The target was an Hpt domain-containing protein from Vibrio.

Target sequence: MHSELVSEEVLQQMLKDMGPEILPMLIDNYLEESNTRLAAIYQAMDEGDYKTLEFESHTLGSTALALGNIPLGQLARKIEGLCLQNQAQATIELKQELLDIAQPSLTAIQQRLTQGFTSL

Starting nanobody, numbered sequentially along the chain: QVQLQESGGGLVQAGDSLRLSCAASGRTFGIRIMGWFRQAPGKEREFVAGIRWRGGSTHYADFVKGRFTISRDNVKNTVYLQMNSLKPEDTAVYYCAALFLFFLPLTDDLEFYWGQGTQVTVSS

Predicted structure:
């Protein structure tokens, strides 16, 4: 589970596409935006702001999947899916799962970032 | 469709300073990172410096750390590269780059946009 919180295969493809200098900046941006976005998601769940919840969970899902935080991204897509199906009230039942996986997922990719990327 | 326009290049002596500017216009909302690359004759294009558009953190190539500073003006959609203590080895065409990360499922996830370049020549 822990080593699978970040897909190295996805990161290696991104490294090939972006290079070893740019990929760290992308990950830094993702970490900052995801912390802010998670706070907005939790607040939206608590307040029943399902329009905000749909938007923020879509964006978290897309960016997490693009950078290899696969379990986090998949959970965000599930939350978005419930909003799209007019079942957004059910997302509160996923809140604990999101709380449990979100910070470990971000920590895992942050730790991978500190190991560095080298050009091939 | 973003347009990037560099300026500030020129011919200078070793030890001099220059400040490059890159103004972004058009569809700038999705910019996540802006930066500078350079290409000397007969060499591959190489990263120089980058700045995150939100938050403002910076990254530098090892060979320029300490001499160059990247900064931004979000009101003007402009990034700057302050180049101090220039060396003949810094002679190159300097390119501004902007990176978008699209979060919609419809198109390419990532796009680099490049300026036309500005020549910096440092004589000994």
């Amino acid at each position: 589970m822990h080593s699978e919180l970040v897909s190295e295969e996805v990161l290696q493809q991104m490294l090939k596409d972006m290079g070893p200098e740019i990929l760290p900046m992308l990950i830094d941006n993702y970490l900052e935006e995801s912390n802010t976005r998670l706070a907005a998601i939790y607040q939206a769940m608590d307040e029943g702001d399902y329009k905000t919840l749909e938007f923020e969970s879509h964006t978290l899902g897309s960016t997490a999947l693009a950078l290899g935080n696969i379990p986090l991204g998949q959970l965000a897509r599930k939350i978005e899916g419930l909003c799209l199906q007019n079942q957004a009230q059910a997302t509160i039942e996923l809140k604990q799962e999101l709380l449990d996986i979100a910070q470990p997922s971000l920590t895992a990719i942050q730790q991978r970032l500190t190991q560095g990327f080298t050009s091939l | 469709q973003v347009q990037l326009q560099e300026s500030g290049g020129g011919l200078v002596q070793a030890g001099d300073s220059l400040r490059l500017s890159c103004a972004a216009s058009g569809r700038t909302f999705g910019i996540r990172i802006m930066g500078w690359f350079r290409q000397a004759p007969g060499k591959e294009r190489e990263f120089v410096a980058g700045i995150r558009w939100r938050g403002g953190s910076t990254h530098y190539a090892d060979f320029v750390k300490g001499r160059f500073t990247i900064s931004r003006d979000n009101v003007k959609n402009t990034v700057y590269l302050q180049m101090n203590s220039l060396k003949p080895e810094d002679t190159a065409v300097y390119y501004c780059a902007a990176l978008f990360l699209f979060f919609l499922p419809l198109t390419d996830d990532l796009e680099f946009y490049w300026g036309q370049g500005t020549q910096v020549t440092v004589s000994s």

All structures and binding outcomes below were computed predictions, not measurements.

## Step 1: Positions 52 and 103

Together, p.Arg52Gln in CDR2 and p.Phe103Ile in CDR3 were expected to leave the complex about as strong as with the starting nanobody, which remained the reference. Arg52 had lain along target Asp28, Asn29 and Glu32, hydrogen-bonding to the Asp28 backbone and forming a salt bridge with Glu32. Neutral glutamine kept only a hydrogen bond, now to the backbone of target Met25. Phe103 had rested on target Thr59 with its backbone bonded to His58, whereas isoleucine found no lasting contact. Why these losses cost so little was unclear.

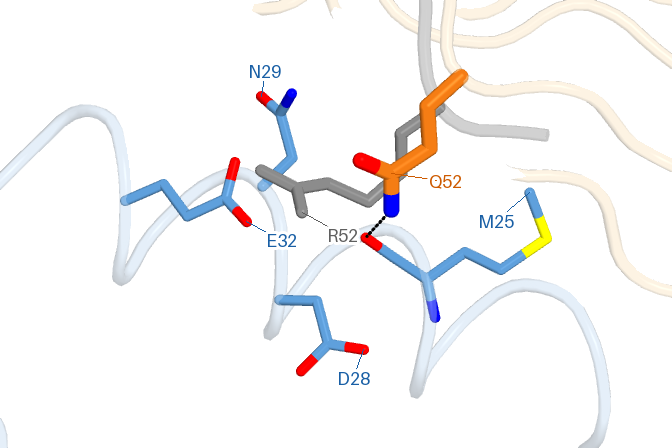
Binder mutation p.Arg52Gln beside target Met25, Asp28, Asn29 and Glu32, with the old side chain gray, the new one orange and target residues blue. Each close-up shows one of several predicted models, with close polar atoms joined by dashes; the text counts only contacts that most of the models share.

## Step 2: Position 104

For p.Leu104Ile in CDR3, the prediction was probably no real difference in affinity, and the reference stood. Both isomers only grazed target His58, so the position of the branch presumably mattered little. Binder Asp108 gained a salt bridge with target Arg77, without evident benefit.

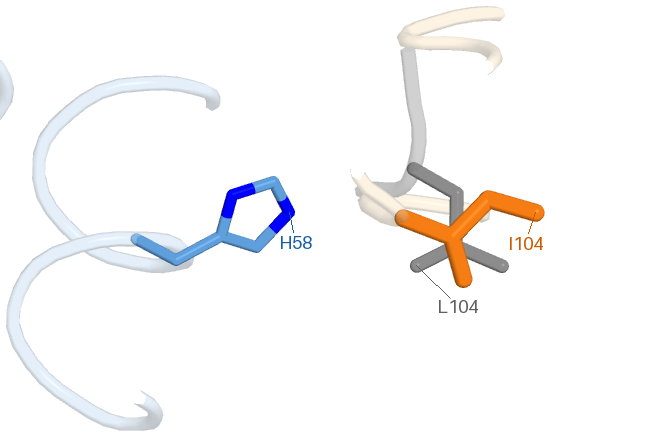
Binder mutation p.Leu104Ile beside target His58.

## Step 3: Positions 33 and 52

The pair p.Ile33Tyr in CDR1 and p.Arg52Tyr in CDR2 was predicted to disfavor complex formation and was discarded. Ile33 had nestled against the hydrophobic target residues Met25 and Leu26, while Arg52 had paired with Glu32. The variant could not be placed reliably on the target. Crowding by the rings and loss of the positive charge were both plausible causes, but this step could not separate them.

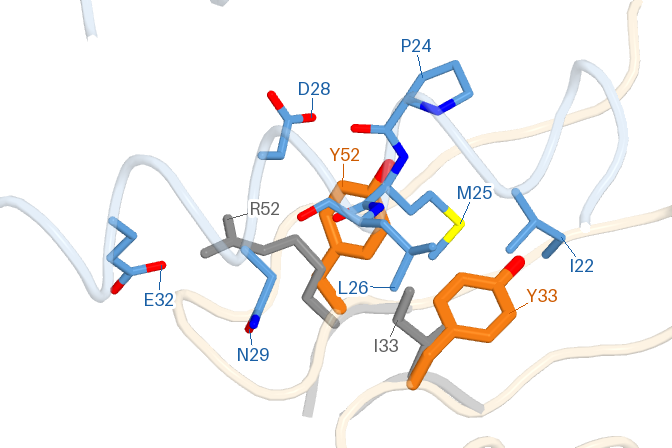
Binder mutations p.Ile33Tyr and p.Arg52Tyr, laid onto the earlier design's pose near target Met25, Leu26, Asp28, Asn29 and Glu32.

## Step 4: Position 103

Predicted binding after p.Phe103Met improved, and this variant became the reference. The contacts did not explain the gain. Methionine made no persistent contact in place of those phenylalanine had made with target His58 and Thr59, and binder Arg52 no longer lay closely against target Glu32. A flexible side chain may have been easier to accommodate than a rigid ring, but that remained conjecture.

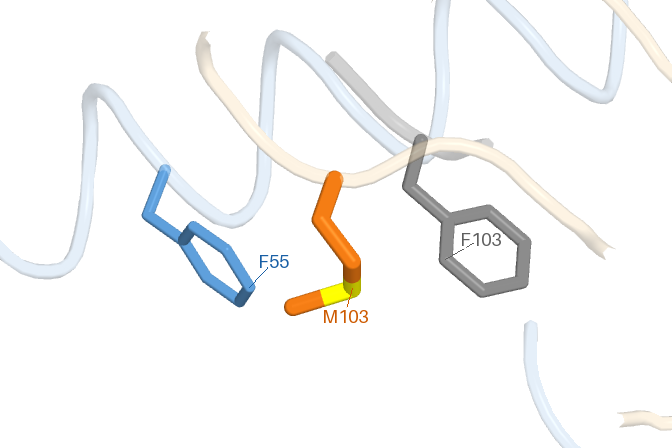
Binder mutation p.Phe103Met near target Phe55, with the old binder laid onto the new pose.

## Step 5: Position 54

With p.Arg54His in CDR2, modelled binding held steady, and the mutation was not kept. Arginine had only brushed target Glu33, and histidine was similarly marginal beside Glu32 and Glu33. Although these neighbors were acidic, the arginine had formed no salt bridge, which probably made its charge dispensable.

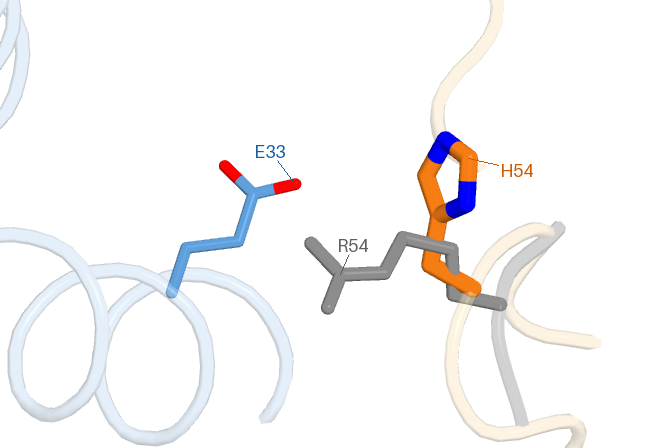
Binder mutation p.Arg54His beside target Glu33.

## Step 6: Position 99

The mutation p.Leu99Pro in CDR3 moved computed binding in neither direction, leaving the reference in place. Leucine had reached both Met18 and Leu26 of the target. Proline retained only Met18, and binder Phe112 lost its contact with target Ile22. The position thus appeared to tolerate a compact nonpolar residue, even one that restricts the backbone.

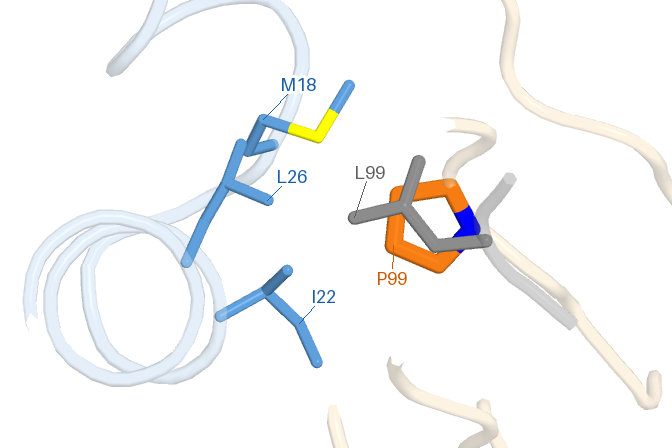
Binder mutation p.Leu99Pro among target Met18, Ile22 and Leu26.

## Step 7: Position 50

In CDR2, p.Gly50Ser was expected to weaken the complex greatly and was rejected. Glycine had been in faint contact with target Met25, and with serine no dependable binding pose emerged. Glycine may have mattered for the space it left, since even a small polar side chain could crowd the methionine or disturb the binder's own packing.

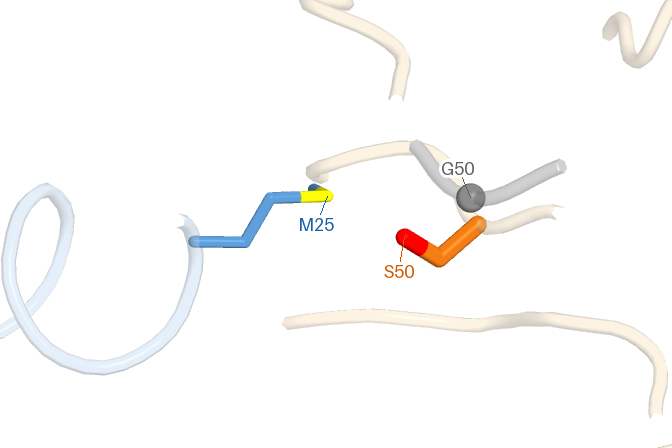
Binder mutation p.Gly50Ser beside target Met25.

## Step 8: Position 33

The prediction for p.Ile33Val was a probable loss in affinity, so isoleucine stayed. Its contacts with target Met25 and Leu26 gave way to an uncertain pose. Valine shares isoleucine's β-branch but is one carbon shorter, which suggested that this hydrophobic patch needed the full reach of the side chain.

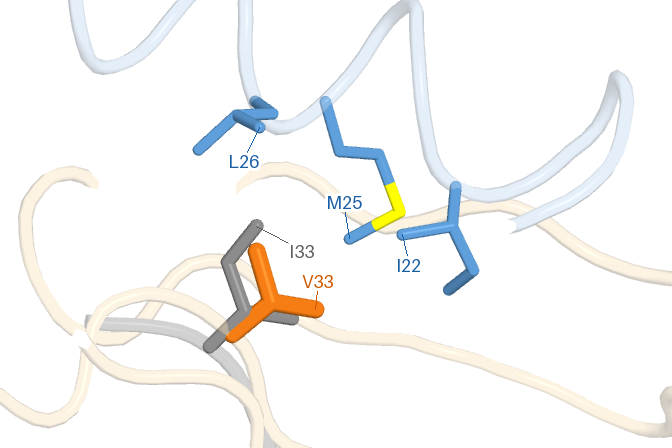
Binder mutation p.Ile33Val near target Ile22, Met25 and Leu26.

## Step 9: Positions 33 and 108

Combining p.Ile33Val with p.Asp108Glu in CDR3 likely disfavored complex formation, according to the model, and neither was retained. Ile33 had met target Met25 and Leu26, while Asp108 had no regular partner in the reference. Again the pose was unresolved. Valine alone had produced a similar result, so the longer acidic side chain evidently offered no rescue, although its own effect remained unknown.

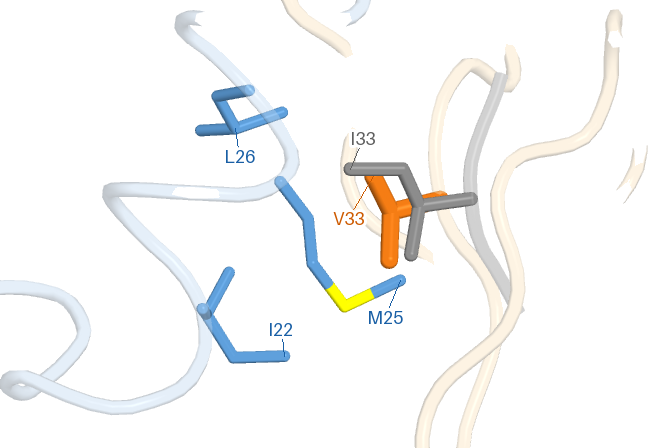
Binder mutation p.Ile33Val, from the double mutant, near target Ile22, Met25 and Leu26.

## Step 10: Positions 102 and 110

Modelled binding after the CDR3 mutations p.Phe102Met and p.Leu110Lys deteriorated, and the pair was dropped. Phe102 had leaned on target Ser62 and Thr63, whereas methionine only skimmed Thr59 and Thr63. Leu110 had sat among target Met14, Met18 and Leu26, but lysine held no contact there. Binder Leu101 also lost target Thr63. A charge would be expected to suit such nonpolar surroundings poorly, though either mutation could have contributed.

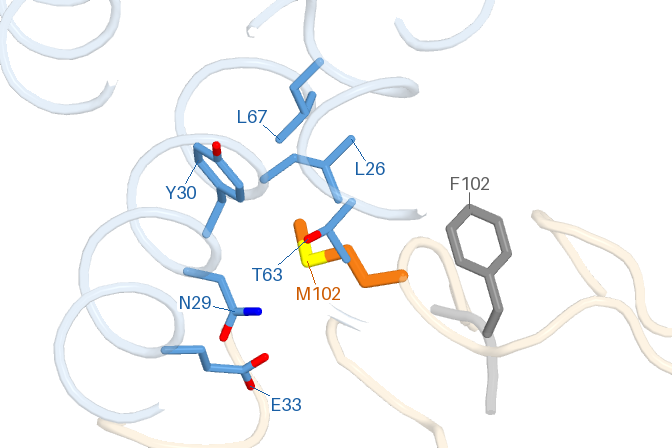
Binder mutation p.Phe102Met near target Leu26, Tyr30, Thr63 and Leu67, with the old binder laid onto the new pose.

## Step 11: Positions 51 and 54

With p.Ile51Val and p.Arg54Lys in CDR2, predicted binding stayed level, and the reference was unchanged. Valine, like isoleucine, scarcely met target Met25. Lysine lightly touched target Glu32 where arginine had lightly touched Glu33. Both mutations preserved the chemistry of residues with little direct contact, which probably explained the tolerance.

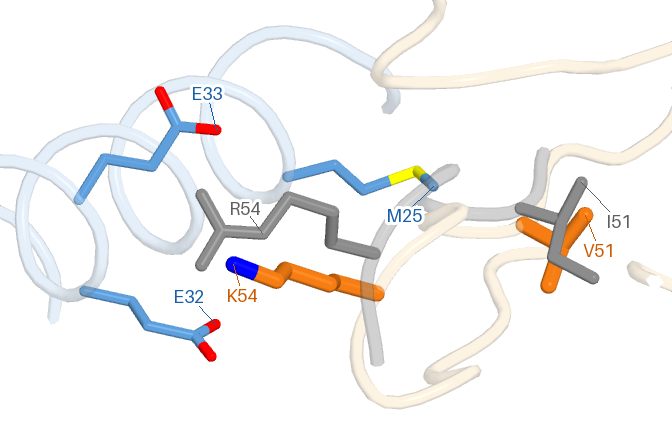
Binder mutations p.Ile51Val and p.Arg54Lys near target Met25, Glu32 and Glu33.

## Step 12: Position 99

For p.Leu99Val, the direction of computed binding was upward, and the variant became the reference. Valine kept contact with target Met18 and Leu26 despite being smaller than leucine, whereas proline had let go of Leu26. Elsewhere, binder Asp109 gained a hydrogen bond to target His58, while binder Arg32, Phe102 and Leu110 lost contact with target Asn29, Thr63 and Met14, respectively. The shorter branch may have let CDR3 settle differently while still covering the hydrophobic patch.

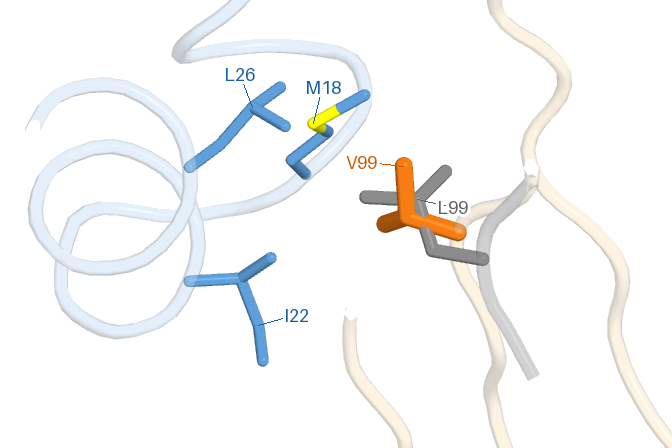
Binder mutation p.Leu99Val among target Met18, Ile22 and Leu26.

## Step 13: Position 33

On its own, p.Ile33Tyr was expected to weaken the complex severely and was not adopted. Isoleucine in this reference fitted against target Ile22, Met25 and Leu26, but the tyrosine variant yielded no trustworthy pose. Taken with the valine result, this suggested a closely fitted site, which a shorter chain underfilled and a bulky, hydroxyl-bearing ring overfilled.

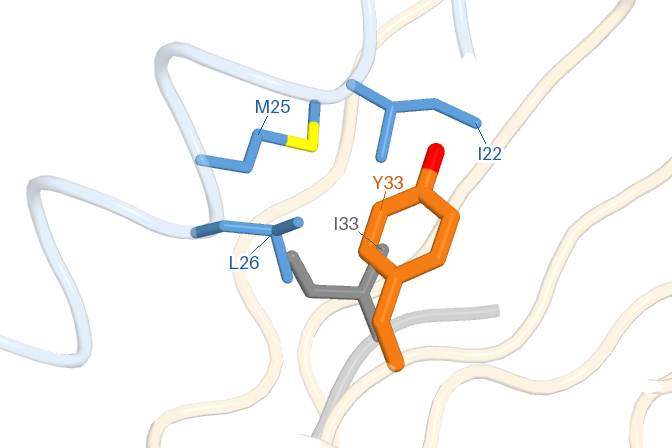
Binder mutation p.Ile33Tyr near target Ile22, Met25 and Leu26.

## Step 14: Positions 104 and 112

The CDR3 pair p.Leu104Gly and p.Phe112Met gave a probable gain in predicted affinity, and both passed into the reference. Their own contacts hardly changed: position 104 still grazed target His58, and position 112 still rested on target Met18. However, binder Asp108 replaced Asp109 as the hydrogen-bond partner of target His58 and came to lie against His58 and Ser62. Glycine's backbone freedom might have allowed this shift, or methionine might have fitted the nonpolar surface better, but neither mutation was tested alone.

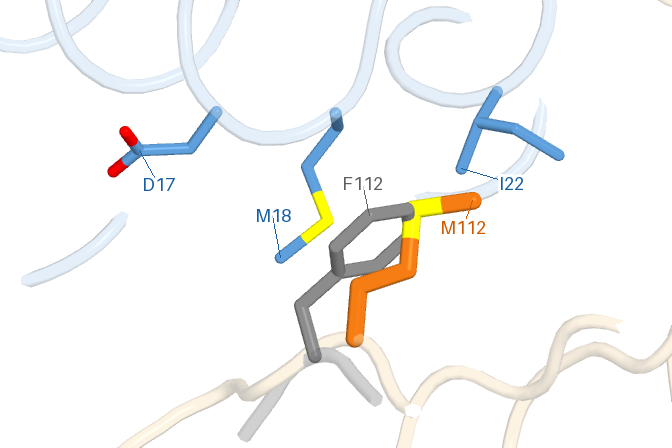
Binder mutation p.Phe112Met near target Asp17, Met18 and Ile22.

## Step 15: Position 103

In the model, p.Met103Leu likely left complex formation unaffected, and methionine was retained. By this stage Met103 lay against target Thr59. Leucine reached His58 as well, while binder Arg32 lost close contact with target Glu33. The two side chains, similar in size and both nonpolar, seemed interchangeable here.

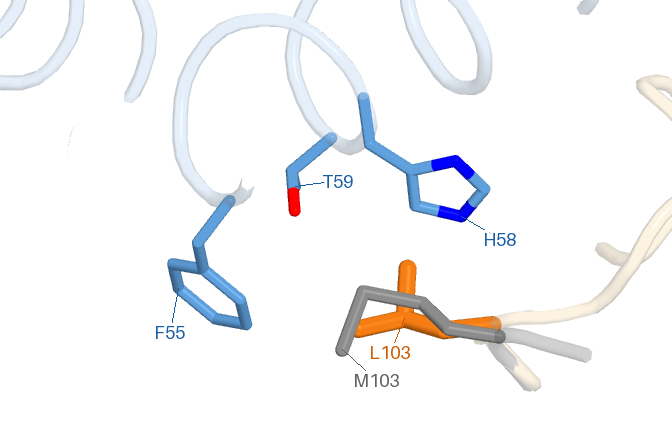
Binder mutation p.Met103Leu beside target Phe55, His58 and Thr59.

## Step 16: Positions 103 and 112

Predicted binding after p.Met103Gly and p.Met112Glu deteriorated sharply, and both were rejected. Glycine gave up the methionine's contact with target Thr59 and merely brushed Phe55, His58 and Thr59. Glu112 still met target Met18, but put a negative charge against a nonpolar side chain and near target Asp17. Binder Gly104 gained a backbone hydrogen bond to target His58, while Asp108 lost its hold on His58 and Ser62. Lost packing, the misplaced charge or both could have been responsible.

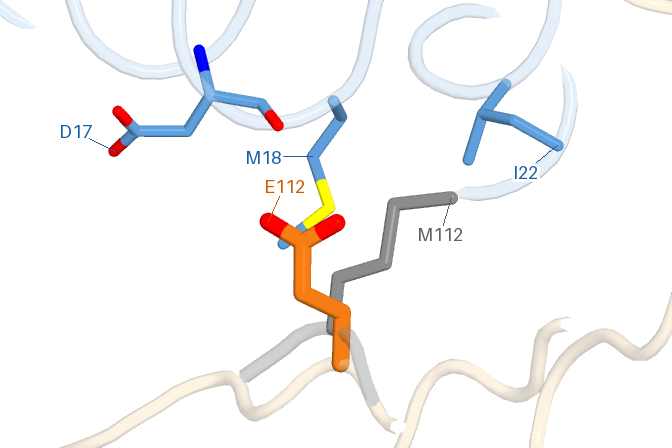
Binder mutation p.Met112Glu near target Asp17, Met18 and Ile22.

## Step 17: Position 110

With p.Leu110Ile, modelled binding improved, and the variant became the reference. Isoleucine preserved leucine's contacts with target Leu26 and Leu67 and added Ala66, while binder Arg32 regained target Asn29. Since size and polarity were essentially unchanged, the gain plausibly came from shape, with the β-branched chain fitting this nonpolar surface more closely.

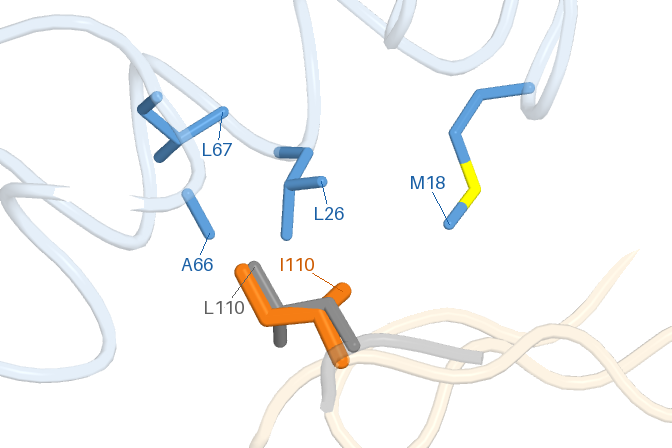
Binder mutation p.Leu110Ile among target Met18, Leu26, Ala66 and Leu67.

## Step 18: Position 109

For p.Asp109Ala in CDR3, computed binding showed no clear movement, and aspartate was kept. Neither residue made a sustained contact with the target. Asp109 had lost its bond to target His58 in step 14, so removing the carboxylate apparently sacrificed little.

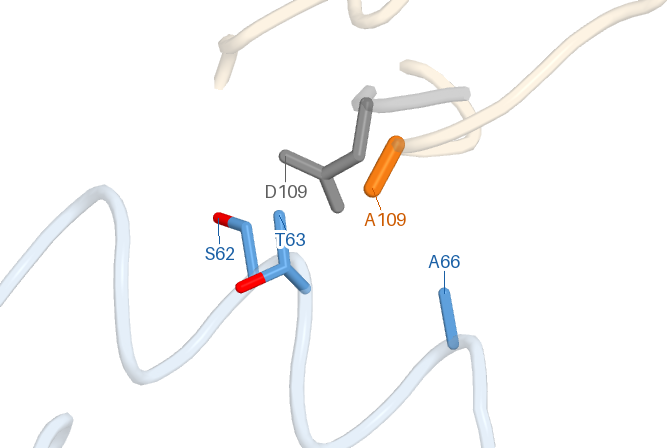
Binder mutation p.Asp109Ala near target Ser62, Thr63 and Ala66.

## The final design

The best design was the reference from step 17, carrying p.Leu99Val, p.Phe103Met, p.Leu104Gly, p.Leu110Ile and p.Phe112Met, all in CDR3. It was predicted to bind far better than the starting nanobody, with a confidently modelled interface.

Final sequence: QVQLQESGGGLVQAGDSLRLSCAASGRTFGIRIMGWFRQAPGKEREFVAGIRWRGGSTHYADFVKGRFTISRDNVKNTVYLQMNSLKPEDTAVYYCAAVFLFMGPLTDDIEMYWGQGTQVTVSS

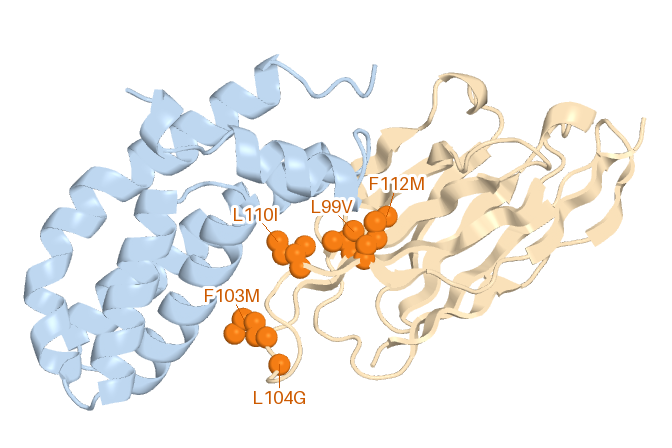
The whole final complex, with the target pale blue, the binder pale orange and the side chains that differ from the start as orange spheres.

## What the predictions favored

Above all, the predictions favored well-fitted nonpolar side chains against the target's hydrophobic helical surface. Binder Ile33 covered target Ile22, Met25 and Leu26, with framework Phe37 and Phe47 also meeting Ile22. In CDR3, binder Val99 and Met112 lay against target Met18, Ile110 against Leu26, Ala66 and Leu67, and Leu101 against Thr63. Shape mattered, as valine outperformed leucine at position 99 and isoleucine outperformed it at 110. Position 103, facing target Phe55 and Thr59, suited methionine or leucine. Gly104 and Met112 were supported only as a pair.

Positive charge was accommodated along the target's acidic stretch, where binder Arg32 paired with Glu33 and Arg52 with Glu32. However, Arg32 also lay near the like-charged target Arg37, and one variant lacking Arg52 held level. Binder positions 51, 54 and 109 tolerated the mutations tried.

The clearest things to avoid were valine or tyrosine in place of binder Ile33, and serine in place of Gly50. With less certainty, because they were tested only in pairs, the predictions also argued against stripping the side chain from position 103, replacing the ring at 102, or placing a charge at 110 or 112, where the target presented a largely hydrophobic surface.